Client: The target is a DUF481 domain-containing protein from Thalassotalea.

Target sequence: MTIKYLALALSVASANVYAEDEVVKLWSGDVDFGYTNLTGNTEESTMAGKVSVTRENKPWKWDVIAESLFSETEDDRTAEKYLAFTRLAYNFTEKNYVFGRATYETDKFSGYDYQSTLTAGVGWNLYDLETLDWDLEAGAGYRSSKVEDPTTGEDEDEPIVTLSTLVDWQFSETASFKQYLSYEKGDESDIAYSRSELKVQVIGALAMKLSYNVKYQSEVPEGSEDTDTETIVSVTYSF

Starting binder: SAARKLRLAIMIREYLYQGANNPLESAERRVERRREESGDGEEVEEAEEELRRTKIFARFMKRFADLAFEEAIKVIEKEAQ

Predicted complex (target, then binder):
Amino acid sequence: MTIKYLALALSVASANVYAEDEVVKLWSGDVDFGYTNLTGNTEESTMAGKVSVTRENKPWKWDVIAESLFSETEDDRTAEKYLAFTRLAYNFTEKNYVFGRATYETDKFSGYDYQSTLTAGVGWNLYDLETLDWDLEAGAGYRSSKVEDPTTGEDEDEPIVTLSTLVDWQFSETASFKQYLSYEKGDESDIAYSRSELKVQVIGALAMKLSYNVKYQSEVPEGSEDTDTETIVSVTYSF
Amino acid sequence: SAARKLRLAIMIREYLYQGANNPLESAERRVERRREESGDGEEVEEAEEELRRTKIFARFMKRFADLAFEEAIKVIEKEAQ
């Protein structure tokens, strides 16, 4: 992750603060950083960063997410993950939209050098209330997976079909819950995601966030696990 | 209370600085360990690249900590007025 993207996100946040008097807010997002450290009989630490930015100028909506996570056990690195996500959507009615989406993931300890997707499809804004957003999406595209060690598996390029849902619920004045569920069915491998976030305001635009992420793959390179989970506690600045 | 929020803002900033500095120290120790074990080449280079990536992450985390702290102080000052 380069410093340019964090600087862009911070610049957007500053502009929004100064521009609130006259301009409809088009840009919003979160910047998250988290760290946990266990010492004593168990020595483990995890460090995480995430930037999410949304530009909404109806009928268009553009989302960009970048994430990184590092884990260490007894002074050896045991995870180093990166994820980039972008989605562009166009509402052709108040409740219906088309979208394009691209993802890129790498995890130095997953058995893959990278996995990426390019997907297009249709979506439905099931609820679009002040305190509840609920979207459902269906799409199709391609997944490319490159194995780190060709002796553990083969590179895969395959068509996929996807179904996903996102719930964003502001259940109090200071707290919200976001749930993303996704299933990607491919010829060679299915991948399922669950991403859960609980966000609680602390001081102004600062919040604490608890995130729980699950990734399941039906086929993985030899020696790799089919299910990965993450629990992340972070400080979030929202703009 | 403003005093409690100020203490919380300070604690958050210090915590984020730990999250930046501790991984840096760990990555530096891994480079030195690899150099002592092999004295050369590929393993040391890999550890040095890991350190470089960790330095980038730590820089972002520290900038975030400082900017988040400054914004929290502005809010605390407004609420105290």
């Amino acid at each position: 992750m380069t410093i340019k993207y964090l600087a862009l996100a911070l610049s957007v946040a500053s502009a929004n603060v100064y521009a609130e008097d006259e301009v409809v807010k088009l840009w919003s997002g979160d910047v998250d950083f988290g760290y946990t450290n266990l010492t004593g009989n168990t020595e483990e630490s995890t460090m995480a960063g995430k930037v999410s930015v949304t530009r909404e100028n109806k009928p268009w909506k553009w989302d960009v997410i970048a994430e990184s996570l590092f884990s260490e056990t007894e002074d050896d690195r045991t995870a180093e993950k990166y994820l980039a996500f972008t989605r562009l959507a166009y509402n052709f009615t108040e409740k219906n939209y088309v979208f394009g989406r691209a993802t890129y993931e790498t995890d130095k300890f997953s058995g893959y050098d990278y996995q990426s997707t390019l997907t297009a499809g249709v979506g439905w804004n099931l609820y679009d209330l002040e305190t509840l957003d609920w979207d459902l999406e269906a799409g199709a595209g391609y997944r490319s997976s490159k194995v780190e060690d060709p002796t553990t598996g083969e590179d895969e390029d395959e068509p996929i079909v996807t179904l996903s849902t996102l719930v964003d619920w502001q259940f109090s004045e200071t707290a919200s819950f976001k749930q993303y569920l996704s299933y990607e069915k491919g010829d060679e491998s299915d991948i399922a995601y669950s991403r859960s976030e609980l966000k609680v305001q602390v001081i102004g635009a600062l919040a604490m966030k608890l995130s729980y992420n699950v990734k399941y793959q039906s086929e993985v390179p030899e020696g790799s696990e089919d299910t990965d989970t993450e629990t992340i506690v972070s400080v979030t600045y929202s703009f | 209370s403003a005093a409690r929020k100020l203490r919380l803002a300070i604690m958050i900033r210090e915590y984020l600085y730990q999250g930046a500095n501790n991984p840096l120290e760990s990555a530096e120790r891994r480079v030195e360990r690899r150099r002592e074990e092999s004295g050369d080449g590929e393993e040391v280079e890999e550890a040095e690249e890991e350190l470089r990536r960790t330095k980038i992450f730590a820089r972002f985390m520290k900038r975030f900590a400082d900017l988040a702290f400054e914004e929290a102080i502005k809010v605390i000052e407004k609420e105290a007025q």

Consultant: All structures here are computed, and the effect of each change is inferred from a prediction of the interface, not measured.

Client: What does M61I do in the binder's second helix?

Consultant: It is expected to reduce affinity sharply. M61 rests against the target's F33, whereas I61 meets the target's L210 and T231 in a shifted pose. The binder's L16, N22 and S26 also lose contacts with the target's F33, Y35 and E72, respectively. Branched isoleucine may fit poorly where flexible methionine lay. We keep M61.

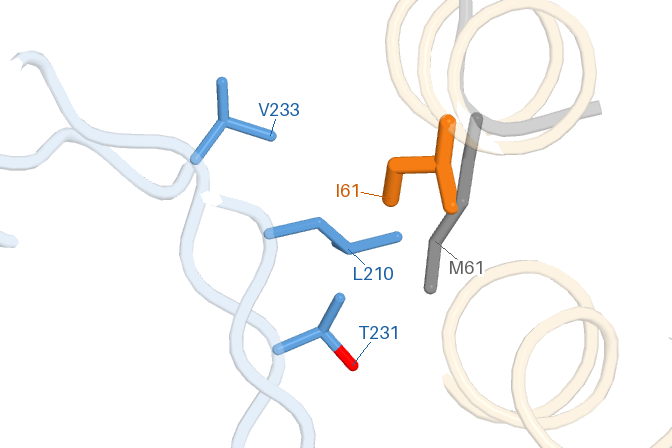
M61I near target L210, T231 and V233, with the old binder laid onto the new pose; in close-ups the old side chain is gray, the new one orange and target residues blue. Dashes in these pictures mark polar contacts in a single prediction; only those that persist from model to model count as bonds in the text.

Client: And F60M, next door?

Consultant: Predicted affinity stays about the same. F60 touches the target's I3, L6 and F33. Methionine keeps the first two and trades F33 for A7 and L10, while binder S26 loses its hydrogen bond to target D75. One set of hydrophobic contacts seems to replace another, and the parent sequence stands.

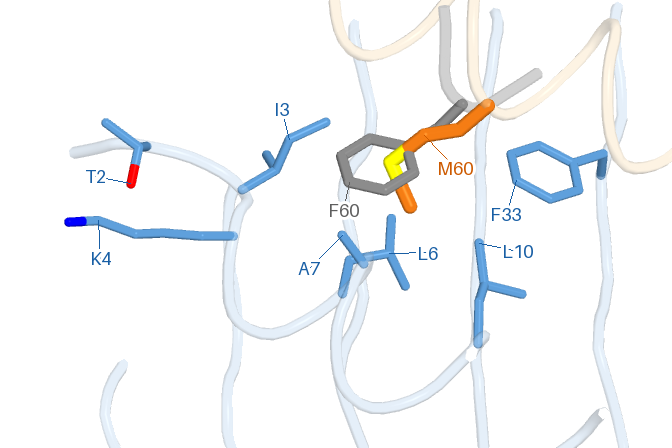
F60M with target I3, L6, A7, L10 and F33.

Client: What about F60L?

Consultant: This mutant is also expected to leave affinity essentially unchanged. Leucine keeps only the contact with target F33, which suggests that reaching I3 and L6 adds little. F60 stays.

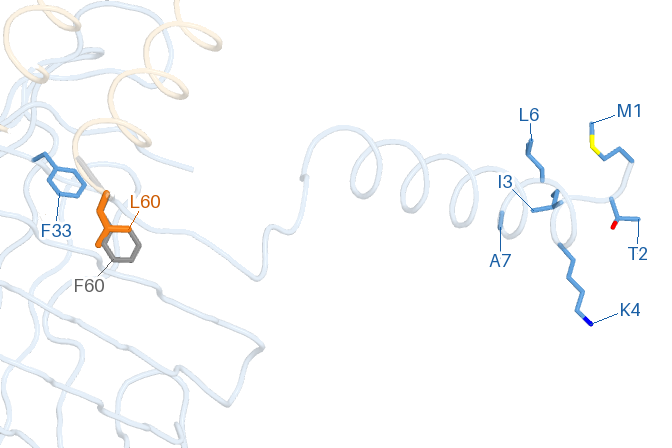
F60L with target I3, L6 and F33.

Client: How does Q18L fare in the first helix?

Consultant: No real change in affinity is expected. Glutamine only grazes the target's Y35, and so does leucine, so the extra hydrophobicity probably has little to act on. We retain Q18.

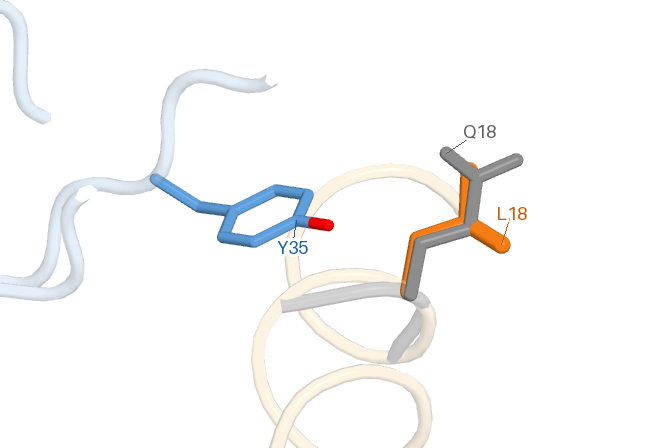
Q18L beside target Y35.

Client: What happens with R30Q?

Consultant: Affinity is expected to hold roughly steady. R30 forms a salt bridge with target E72 and a hydrogen bond to the D75 backbone, but sits near the similarly charged R77. Glutamine instead hydrogen-bonds to target D76, and binder R33 loses its salt bridge to D75. Relief from repulsion may offset the lost attraction. The parent sequence keeps R30.

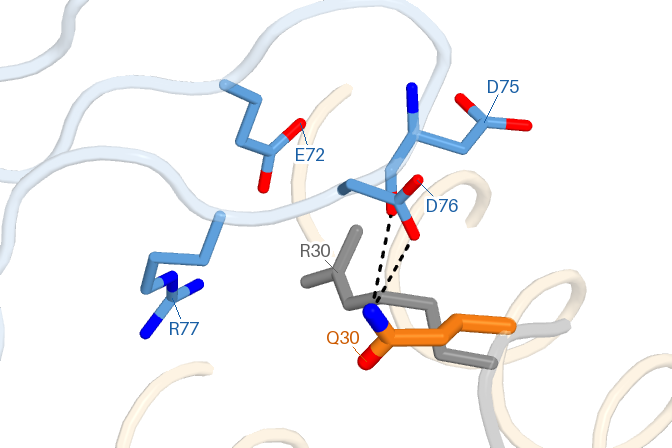
R30Q among target E72, D75, D76 and R77.

Client: And F57M, in the second helix?

Consultant: The expected effect on affinity is negligible. Methionine covers the same target residues as phenylalanine: F33, M47, A48 and F70. Binder R53 and M61 gain contacts with target E80 and M47, while binder N22 loses packing on target Y35, and S26 and R29 let go of target D75. The patch apparently accepts a large hydrophobic side chain without a ring. F57 remains.

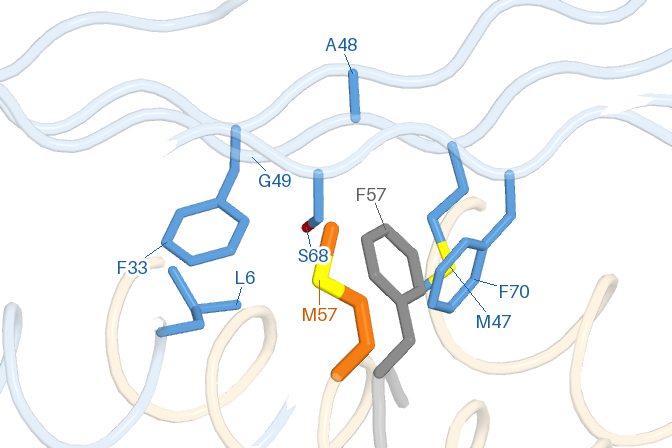
F57M with target F33, M47, A48 and F70.

Client: What does E50Y do?

Consultant: A large reduction in affinity is expected. E50 lies against the target's R77 and near its negatively charged E80, and tyrosine still lies against R77. An acid may suit that arginine better than a bulky neutral ring. Binder N22, S26 and R29 lose the same contacts as with F57M, so those losses alone don't explain the drop. We keep E50.

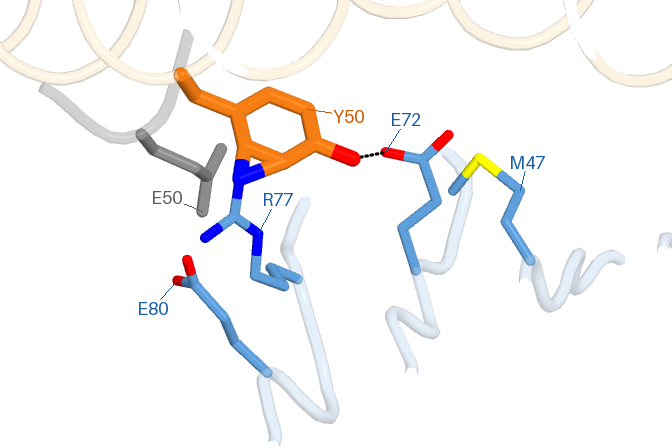
E50Y near target M47, E72, R77 and E80.

Client: How about Y15F, in the first helix?

Consultant: This change is expected to enhance affinity. Y15 sits against the target's Y35 and hydrogen-bonds to its backbone. Phenylalanine gives up that bond but keeps the packing and adds target V235, while binder Q18 settles against Y35. This hydrophobic surface seems to prefer a ring without the hydroxyl. F15 enters the parent sequence.

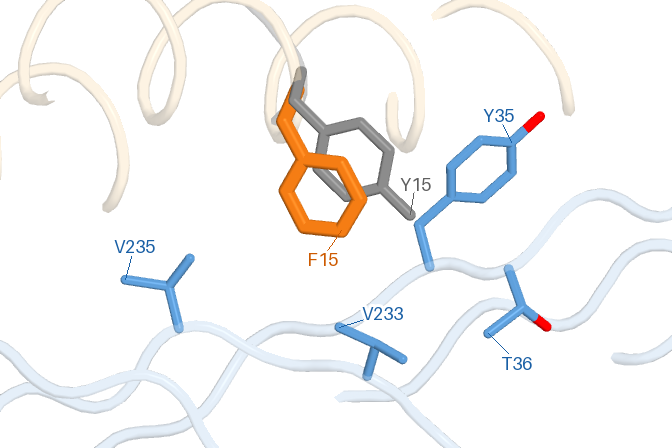
Y15F with target Y35, V233 and V235.

Client: What does P23Q do on that background?

Consultant: Here too, affinity is expected to rise. Proline touches the target's M47; glutamine does so as well and adds a hydrogen bond to target S45. Binder F57 and M61 also pick up target S68 and M47, respectively. The new bond plausibly helps, and removing proline may ease the first helix. The parent sequence now carries Y15F and P23Q.

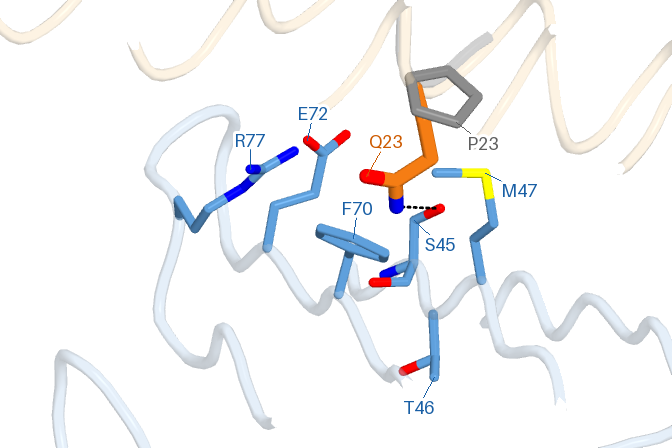
P23Q with target S45, T46 and M47.

Client: And Q23A?

Consultant: Alanine is expected to reduce affinity. It still touches target M47 but cannot bond to S45, and binder R53 loses its packing against target K108. Since alanine suits a helix well, glutamine's advantage probably comes from its longer, polar side chain. Q23 stays.

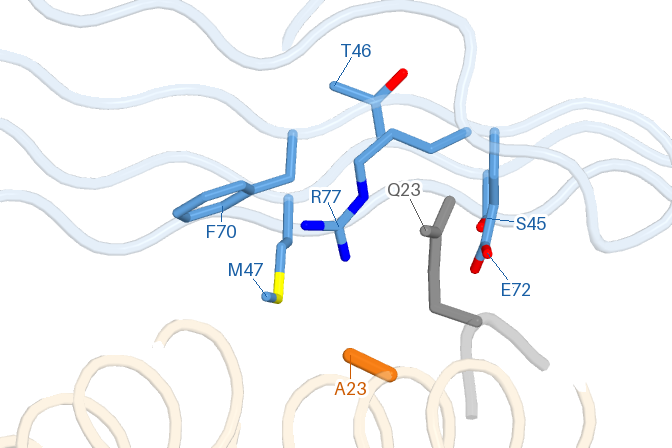
Q23A with target S45, T46 and M47.

Client: What about G19F, about a helical turn earlier?

Consultant: Predicted affinity falls steeply. G19 only brushes the target's Y35 and M47, and the mutant has no reliable pose from which to read contacts. The helix may pass too close to the target here to make room for a ring. We retain glycine.

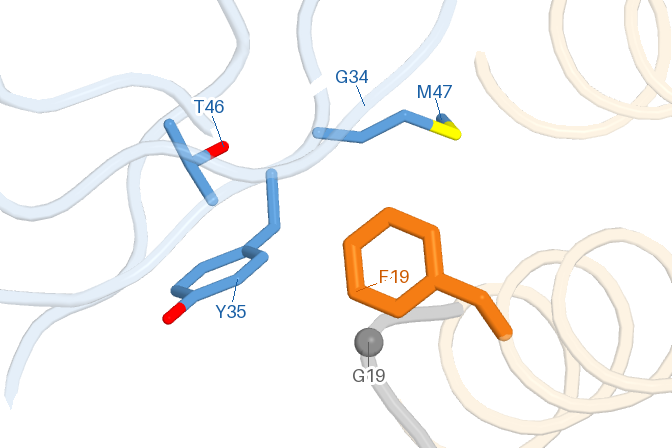
G19F near target G34, Y35, T46 and M47.

Client: How does R34Q fare?

Consultant: It is expected to make little difference to affinity. R34 hardly reaches the target's D76, and glutamine finds no lasting partner. Elsewhere, binder R30 gains a hydrogen bond to the backbone of target D75, binder R33 loses its salt bridge there, and binder R53 shifts its packing from target K108 to E80. Position 34 looks peripheral, and the parent sequence stands.

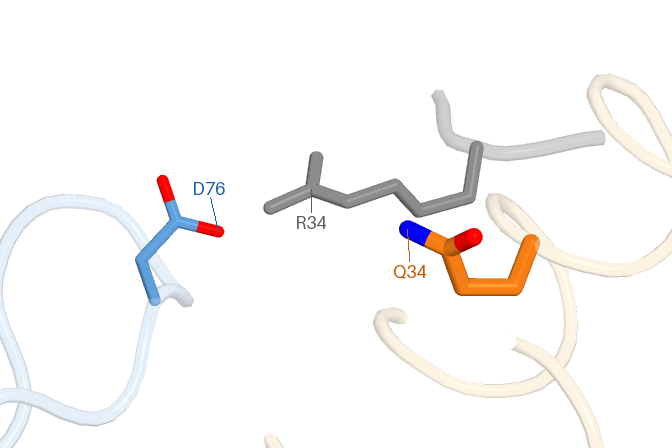
R34Q beside target D76.

Client: And L67F, in the second helix?

Consultant: Affinity is expected to remain much as it is. Leucine has no consistent contact with the target. Phenylalanine reaches the target's Y237, as does binder E71 in this mutant, but why this brings no gain is unclear. L67 stays.

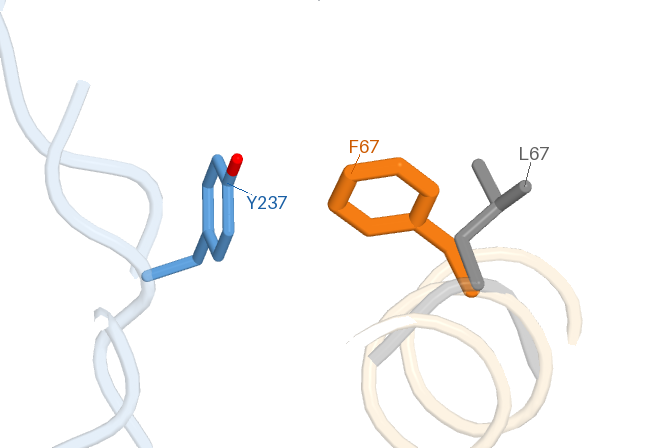
L67F beside target Y237, with the old binder laid onto the new pose.

Client: What does I76V do?

Consultant: No appreciable shift in affinity is expected. In the parent sequence, I76 just skims the target's I203, and the shorter valine makes no stable contact. There was probably little to lose. We keep I76.

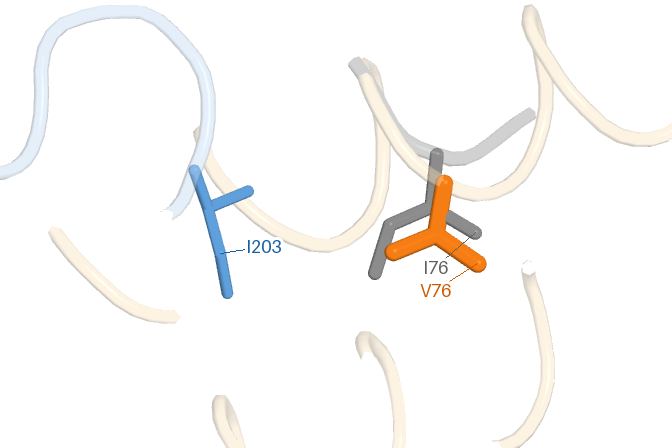
I76V beside target I203.

Client: What about F60I?

Consultant: This is expected to be about neutral for affinity. In the present parent sequence, F60 packs only against target F33, and isoleucine does the same. Binder Q23 gains a hydrogen bond to target R77, without evident benefit. As with methionine and leucine, a nonaromatic hydrophobic residue seems sufficient. F60 remains.

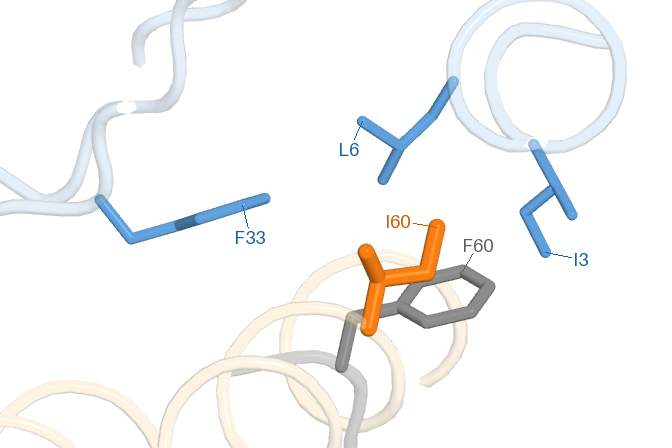
F60I with target I3, L6 and F33.

Client: Which design comes out best overall?

Consultant: The starting binder with Y15F and P23Q, which has a confidently modelled interface and is expected to bind more tightly than the original.

Its sequence: SAARKLRLAIMIREFLYQGANNQLESAERRVERRREESGDGEEVEEAEEELRRTKIFARFMKRFADLAFEEAIKVIEKEAQ

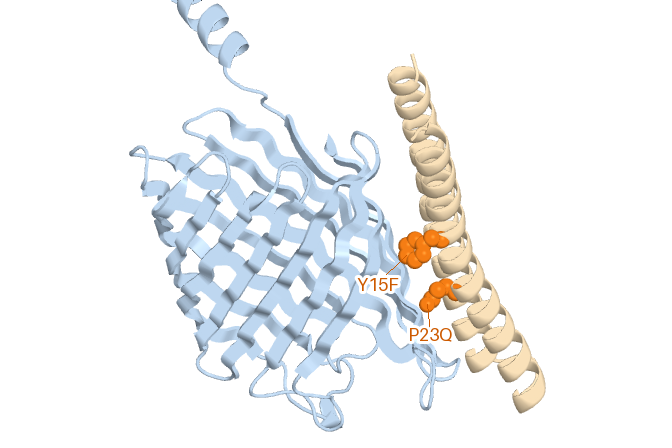
The whole final complex, with the target pale blue, the binder pale orange and the side chains that differ from the start as orange spheres.

Client: So what does this target want from a binder?

Consultant: The predictions favor hydrophobic side chains across its strands. Binder L8, I12, F15 and L16 cover target V202, I203, M208, Y35, V233, V235 and F33, with phenylalanine preferred to tyrosine at 15. From the second helix, binder F57, F60, M61 and F64 surround target F33, while A72 and V75 meet target I203. Position 57 tolerates methionine, and 60 accepts methionine, leucine or isoleucine.

At the polar end, the predictions favor glutamine at binder position 23, bonding to target S45, over proline or alanine. Binder S26, R29, R30 and R33 face the target's acidic E72, D75 and D76, though R30 can give way to glutamine. The changes at binder positions 18, 34, 67 and 76 matter little. What the predictions argue against most strongly is isoleucine in place of M61, tyrosine in place of E50 beside target R77, and a bulky ring in place of G19.